Substitutions in a minibinder against chorismate lyase

The target is chorismate lyase from Neisseriaceae.

Target sequence: MENQYNWQAALPAQALAAIGAHAAPVLTAQSLTQTLRAADARFSVRLLYLGAAPFDALFAGGLPADAPGWFARDVLLCLNDVPVVWARSMCAAASQQWRLLLDCGTRPLGERLFDGSLPVQRSPFEFALLDKAVPGSGAAERLPARRSFFTMQGETLGLVECFLPALDQALAAR

Starting binder sequence: NNKLKNMTKKERKKEIDAFIEQMLPVYFQENKGGGEVPEEFKKAFIKGLLKSGYSEKEAKERLEEFEKKVKERQKQ

Folding the sequences together gives this model.
């Protein structure tokens, strides 16, 4: 199965409906970190994992599955300490530049990617409704998600962002 | 819901109107034939507004408004 999660270039109407009216503009925001920092709430990043990992099918079609090893960073983006986005970044273990950038602790990766200091190209967003359980999903089903791929000097980093059930209410607090 | 307590009726309507206007072009990209809005979409639409703190009555009224706009654009 080439696209296990049915990633689509076109934004699905059901993703807009599922994310909620307060959060709907976030699905296409260029920098989720900058958007969440601008909310009238305290933004923070909670590191869940950093290190070697098996290939994640969430990145299939955008990362070469035949690399000998993989490196991943998992975070929760939080507003007032409530998780609102689960994010996973993945690159080949041999991608030393990407690994150095991912080894940023709780600093938002987006601050480095979108400030113009790096020669990075970003793919268009692709969207899906995930029925996979992720940290912070609770009992929710079919969560809206997006992915994109960043290329720098021929090496690619994948980023998946899953929008958690608490996001809509957290953004309404402003 | 404390968040809706702080919004006027005009502000709530403005927010929902913006949501509907964002939804219409995406809906037509996915649903090119004539006919009624699918039941699965209606359920997702209502759940999204309930998630945002609108009452079931408000959500159903706004879904009817959305359906009316879909029909009007299908005639064009």
């Amino acid at each position: 199965m080439e696209n296990q999660y049915n990633w689509q270039a076109a934004l699905p109407a059901q993703a807009l409906a599922a994310i909620g009216a307060h959060a709907a503009p976030v699905l296409t925001a260029q920098s989720l970190t900058q958007t969440l920092r601008a909310a009238d709430a305290r933004f923070s990043v909670r590191l869940l994992y950093l290190g070697a990992a098996p290939f994640d099918a969430l990145f299939a079609g955008g990362l070469p599955a035949d690399a000998p090893g993989w490196f991943a960073r998992d975070v929760l983006l939080c507003l007032n300490d409530v998780p609102v986005v689960w994010a996973r970044s993945m690159c080949a273990a041999a991608s030393q530049q990407w690994r150095l950038l991912l080894d940023c602790g709780t600093r938002p990766l987006g601050e480095r990617l979108f400030d113009g200091s790096l020669p990075v190209q970003r793919s268009p967003f692709e969207f899906a409704l995930l029925d996979k359980a992720v940290p912070g999903s609770g009992a929710a089903e079919r969560l809206p998600a997006r992915r994109s791929f960043f290329t720098m000097q021929g090496e690619t980093l994948g980023l998946v962002e899953c929008f958690l059930p608490a996001l809509d209410q957290a953004l309404a607090a402003r | 819901n404390n968040k809706l307590k702080n919004m006027t009726k005009k502000e709530r309507k403005k927010e929902i109107d913006a949501f509907i206007e964002q939804m219409l072009p995406v809906y037509f990209q996915e649903n090119k034939g004539g006919g009624e809005v699918p039941e699965e979409f209606k359920k997702a639409f209502i759940k999204g507004l309930l998630k945002s703190g609108y009452s079931e009555k408000e959500a159903k009224e706004r879904l009817e408004e959305f359906e009316k706009k879909v029909k009007e654009r299908q005639k064009q």

Every structure and every change in binding described here is a computed prediction rather than a measurement.

When introduced into the starting binder, V26A/E56K improves predicted binding. On the binder's second helix, Val26 rests against target Leu11, Ala13 and Leu16, whereas the smaller Ala26 reaches only Ala13. Elsewhere, binder Glu15 and Met23 gain contacts with target Ala21 and Ala17, respectively, and binder Lys51 trades target Ile19 and Pro165 for a hydrogen bond to the Ala18 backbone. Less bulk may let the helices settle differently. Position 56, on the fourth helix, makes no lasting contact before or after, but neither substitution can be credited alone. Both are carried forward as the running best.

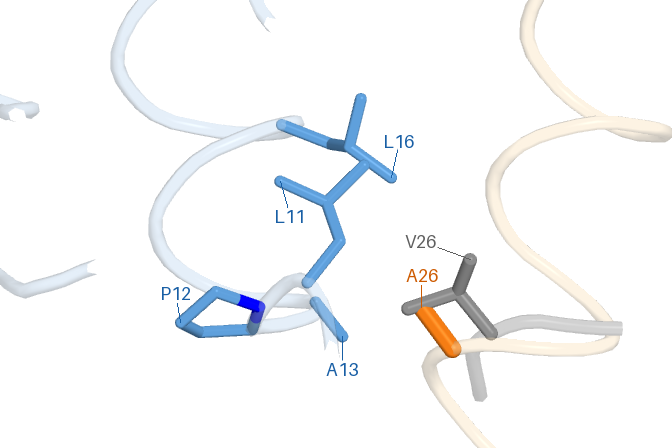
V26A beside target Leu11, Pro12, Ala13 and Leu16, with the old side chain gray, the new one orange and the target's residues blue. Throughout, dashed lines are the polar contacts of just the one model drawn; the description keeps to bonds found in a majority of the models.

What is modeled next is Q22L, and it appears to impair binding. Binder Gln22, on the second helix, lies against target Leu16 and Ala24 and hydrogen-bonds to the Ala24 backbone. Leucine keeps both neighbors and adds target Pro25, but its side chain cannot form that bond. Binder Lys51 also loses touch with target Pro165. In this setting, the added packing apparently fails to cover the losses, and Gln22 stays.

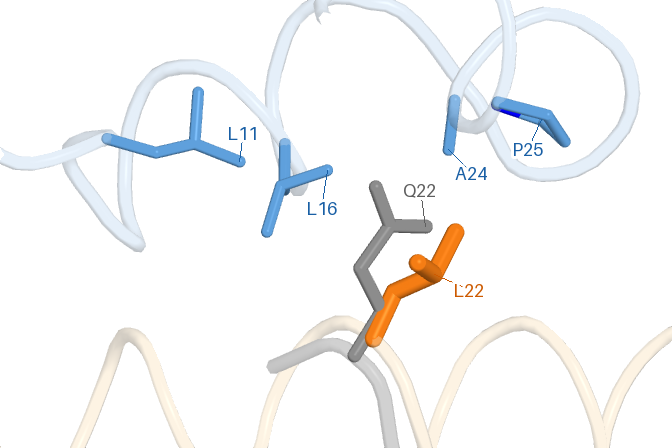
Q22L beside target Leu11, Leu16, Ala24 and Pro25.

Modeling A44L suggests better binding. Ala44, on the binder's third helix, only grazes target Gln14 and Ala17, while leucine sits against both and reaches Ala13, plausibly filling spare room with nonpolar surface. Binder Gly48 gains a backbone-to-backbone hydrogen bond with target Ala21, and binder Lys51 swaps its bond to target Ala18 for packing against Ala18 and Ile19. Despite some lost packing at binder Met23 and Glu30, A44L joins the running best.

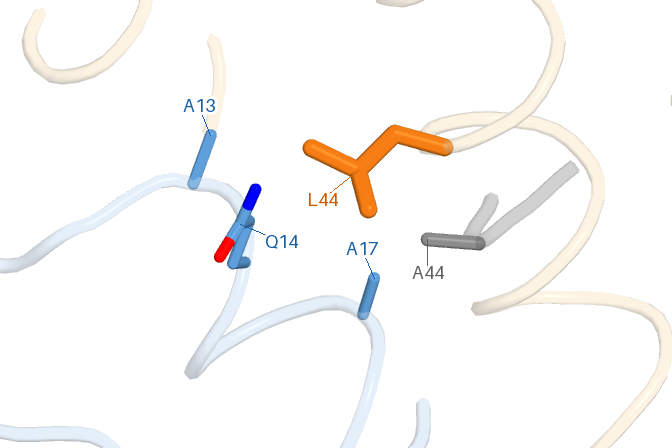
A44L beside target Ala13, Gln14 and Ala17.

In the K3L variant, predicted binding is about as strong as in the running best. On the binder's first helix, Lys3 touches target Ala172 and Ala173, and leucine touches Gln169 and Ala172. Binder Lys51 gains a hydrogen bond to the backbone of target Pro165, with no evident net benefit. This looks like an even exchange, and Lys3 stays.

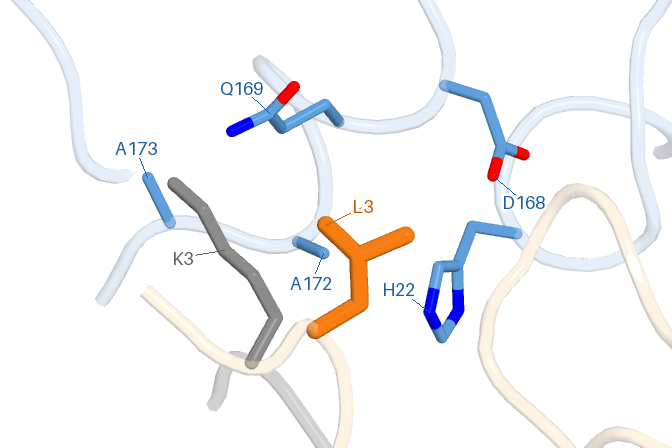
K3L near target Gln169, Ala172 and Ala173.

When E11D/L49F is introduced into the running best, predicted binding is weakened. Binder position 11, on the second helix, has no stable target contact with either acid. On the third helix, Phe49 presses against target Ala21, which Leu49 only brushes, and binder Glu30 gains packing against target Ala13. These added contacts do not explain the decline, and either substitution could be responsible. Both are dropped.

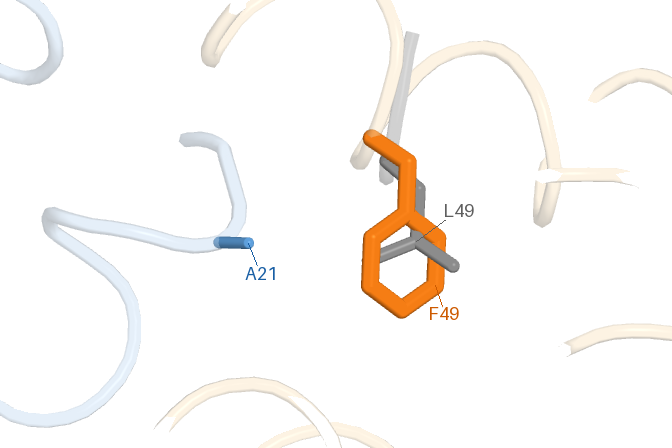
L49F beside target Ala21.

When introduced into this binder, K51M is predicted to impair binding severely. Lys51, on the binder's third helix, runs along target Ala18, Ile19 and Gly20. The variant cannot be placed reliably on the target, so its contacts are unknown. Methionine offers a similarly long, flexible chain without the charged amino group, which suggests that this group matters. Lys51 is retained.

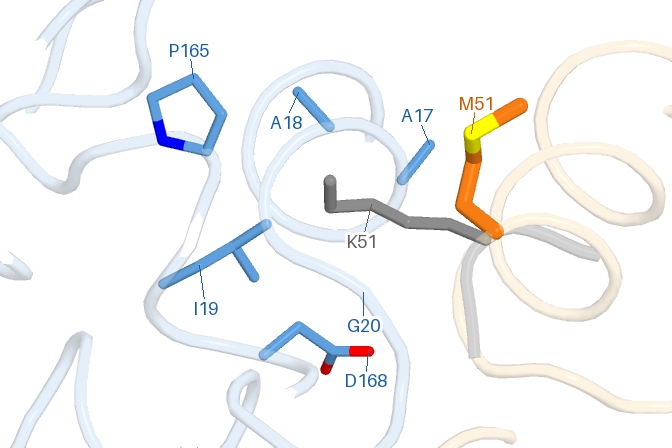
K51M laid onto the earlier design's pose, near target Ala18, Ile19, Gly20, Pro165 and Asp168.

Here Q22L is modeled again, now alongside Leu44, and it appears to enhance binding. As before, leucine gives up the hydrogen bond to target Ala24 and lies against Leu16, Ala24 and Pro25. This time binder Lys51 gains a hydrogen bond to the backbone of target Pro165, while binder Ser52 loses packing against target His22. Only A44L separates the two Q22L variants, so Leu44 may seat the binder in a way that makes the trade worthwhile. A substitution's value can depend on the rest of the sequence. Q22L is carried forward.

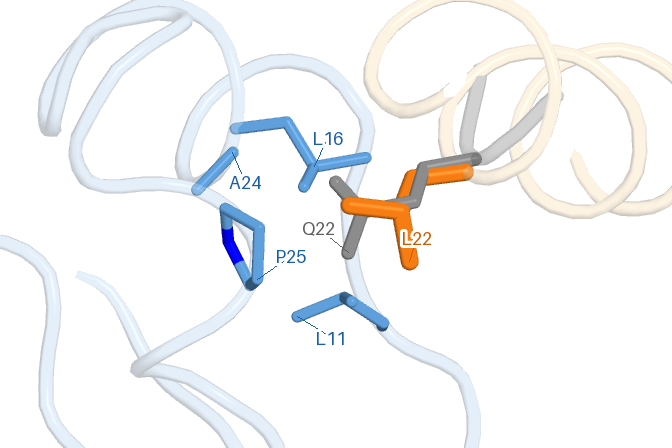
Q22L among target Leu11, Leu16, Ala24 and Pro25.

Modeling E30R suggests much poorer binding. Glu30, on the binder's second helix, hydrogen-bonds to the backbone of target Ala13, and with arginine no dependable bound arrangement emerges. A carboxylate can accept a hydrogen bond from a backbone NH, whereas arginine's larger, positive side chain is a donor, so it probably cannot fill the same role. Glu30 stays.

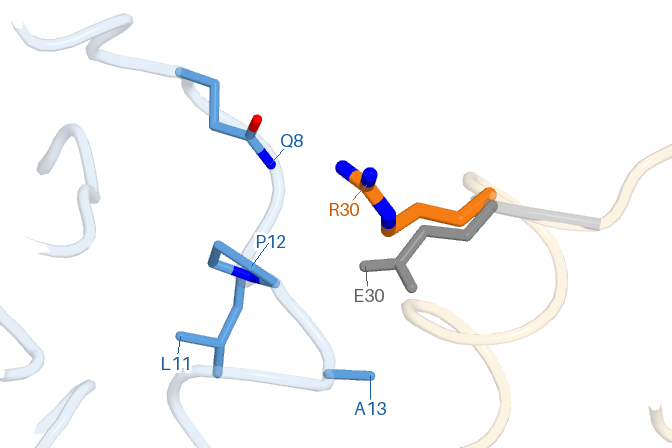
E30R laid onto the earlier design's pose, near target Gln8, Leu11, Pro12 and Ala13.

In the N6D variant, binding is expected to be about as strong as in the running best. Neither asparagine nor aspartate at this position on the binder's first helix holds a contact with the target, which probably explains why the added charge matters little. It is not kept.

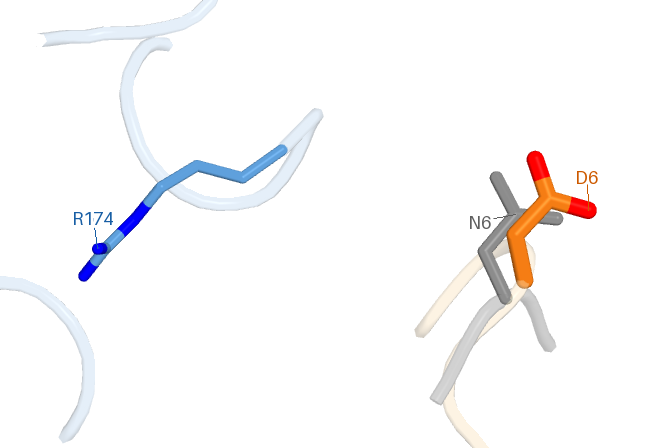
N6D shown with target Arg174.

When K3E/L44K is introduced, predicted binding is greatly weakened. In the running best, binder Lys3 touches target Ala172, and binder Leu44 covers target Ala13, Gln14 and Ala17. The variant's placement is too uncertain to read new contacts. Putting a charge against that alanine-rich patch is a plausible cause, but the charge reversal at position 3 may contribute. Neither substitution is kept.

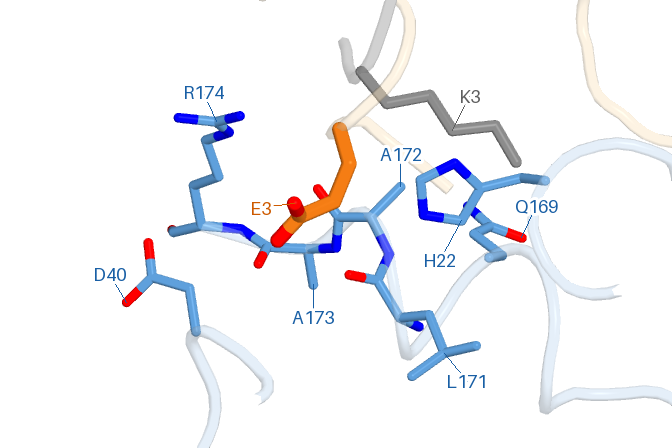
K3E laid onto the earlier design's pose, near target Gln169, Ala172, Ala173 and Arg174.

When introduced into the current binder, which now has Leu22, K3L has essentially no effect on predicted binding. Leucine keeps lysine's contact with target Ala172 and adds Gln169, and binder Glu15 picks up target Ala21. Touching more residues evidently need not make a better design, and the running best stands.

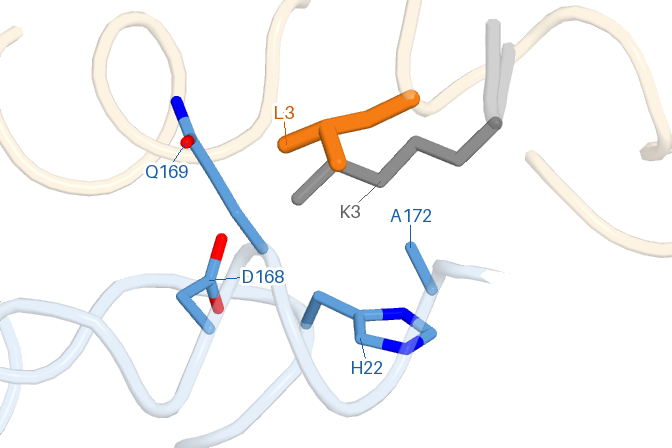
K3L near target His22, Asp168, Gln169 and Ala172.

The substitution modeled in this case is M23F, and it appears to leave binding about the same. On the binder's second helix, methionine and phenylalanine both lie against target Ala13 and Leu16, and binder Lys47 gains a contact with target Ala17. Either nonpolar side chain seems adequate for this patch, and Met23 remains.

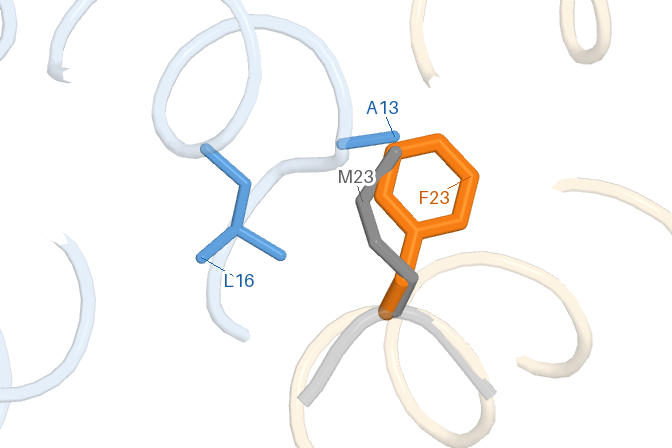
M23F beside target Ala13 and Leu16.

The calculation for A26L/L44F suggests far poorer binding. Binder Leu26 reaches beyond target Ala13 to Leu11 and Leu16, as the original valine does, and binder Phe44 has the same partners as Leu44. Binder Lys47 and Ser52 gain contacts, but binder Phe19 and Leu22 lose target Leu16, and binder Met23 loses target Ala13. Extra bulk may prop the second helix away from the target, although the two substitutions cannot be judged separately. Both are discarded.

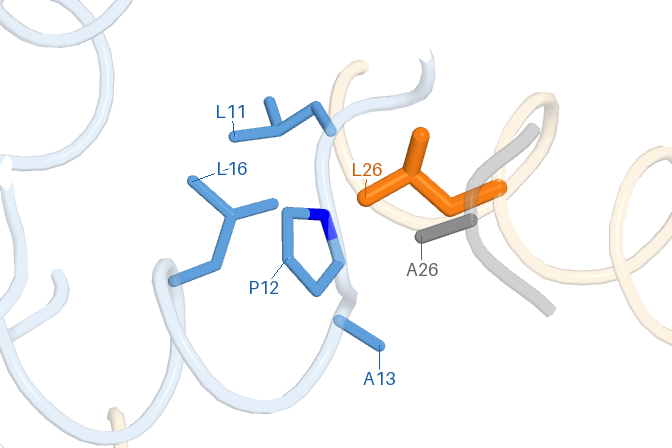
A26L beside target Leu11, Pro12, Ala13 and Leu16.

In the S52Y variant, predicted binding is much weaker than in the running best. Ser52, on the binder's third helix, hydrogen-bonds to target Asp168 and to the backbone of Ala21 and His22. Tyrosine holds no persistent contact, the binder shifts position, and its Lys51 loses the bond to target Pro165. Both side chains carry a hydroxyl, but tyrosine's sits beyond a large ring that probably cannot fit here. Ser52 is retained.

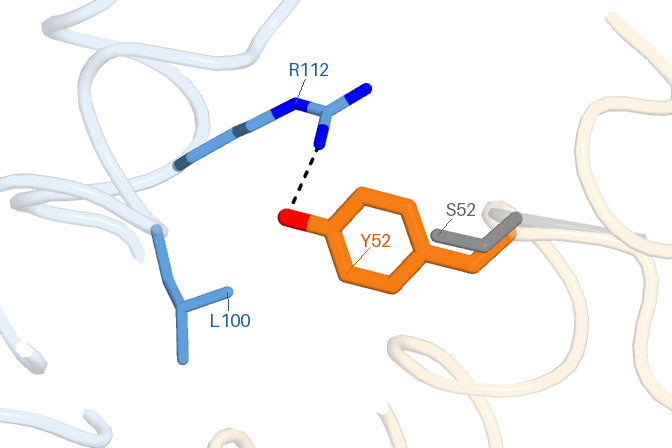
S52Y with the old binder laid onto the new pose, shown with target Leu100 and Arg112.

When F19Q is introduced into the running best, computed binding falls sharply. Phe19, on the binder's second helix, covers target Leu16, Ala21 and Ala24, while the glutamine variant yields no trustworthy complex. A polar amide is probably a poor replacement for an aromatic ring against these nonpolar side chains. Phe19 stays.

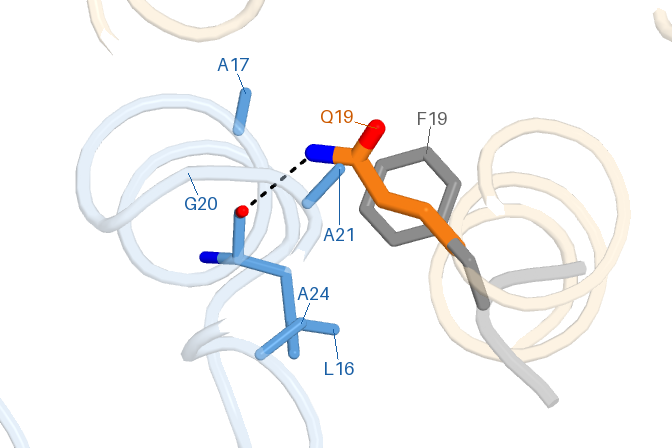
F19Q near target Leu16, Ala17, Gly20, Ala21 and Ala24.

When introduced into this binder, L49M makes no appreciable difference to predicted binding. Leucine and methionine at this third-helix position both merely skim target Ala21, so the swap seems to alter little at the interface. Leu49 remains.

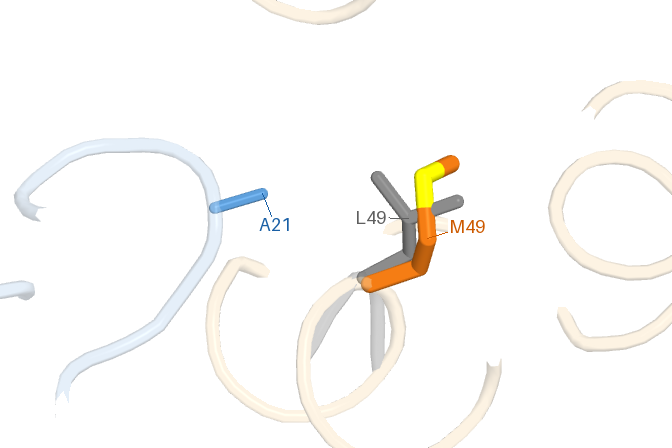
L49M beside target Ala21.

What is modeled here is K3W/K51V, and it appears to impair binding greatly. Beforehand, binder Lys3 touches target Ala172, and binder Lys51 lies along target Ala18, Ile19 and Gly20 while hydrogen-bonding to the Pro165 backbone. Afterward, the binder has no well-defined placement. Valine lacks lysine's reach and amino group, which fits the K51M result, though the bulky tryptophan may share the blame. Both are dropped.

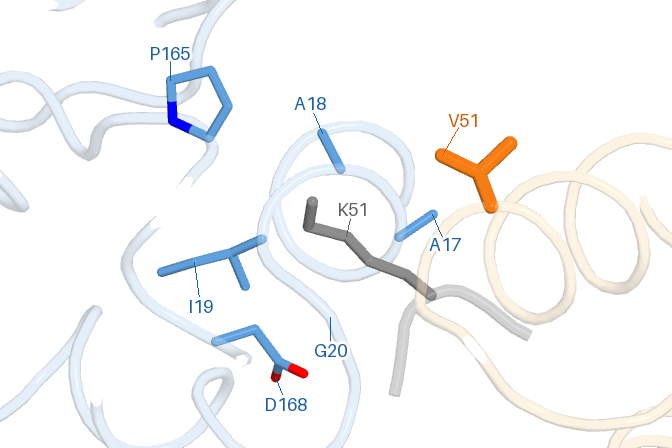
K51V laid onto the earlier design's pose, near target Ala18, Ile19, Gly20, Pro165 and Asp168.

The best design overall carries Q22L/V26A/A44L/E56K. It is predicted to bind far better than the starting binder, and its interface is modeled with confidence.

Final binder sequence: NNKLKNMTKKERKKEIDAFIELMLPAYFQENKGGGEVPEEFKKLFIKGLLKSGYSKKEAKERLEEFEKKVKERQKQ

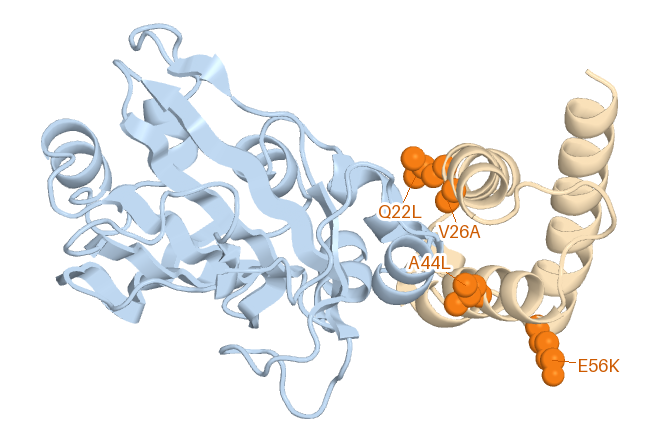
The whole final complex, with the target pale blue, the binder pale orange and the side chains that differ from the start as orange spheres.

The predictions favor a binder whose second and third helices cover the target's largely nonpolar surface from Ala13 to Pro25. On the binder, that means phenylalanine at 19, leucine at 44 and, once Leu44 is present, leucine at 22. Methionine and phenylalanine serve about equally at 23. A small residue seems preferable at 26, although that evidence comes only from paired substitutions.

Around this patch, the predictions favor keeping the binder's hydrogen bonds: Glu30 to the backbone of target Ala13, Lys51 to the backbone of target Pro165, and the compact Ser52 to target Ala21, His22 and Asp168. The single substitutions tried at binder positions 3, 6 and 49 offer no clear gain. The changes to avoid are a polar side chain at 19, charge reversal at 30, loss of lysine at 51 and bulk at 52, along with, less certainly, a charge at 44 or added bulk at 26 and 44.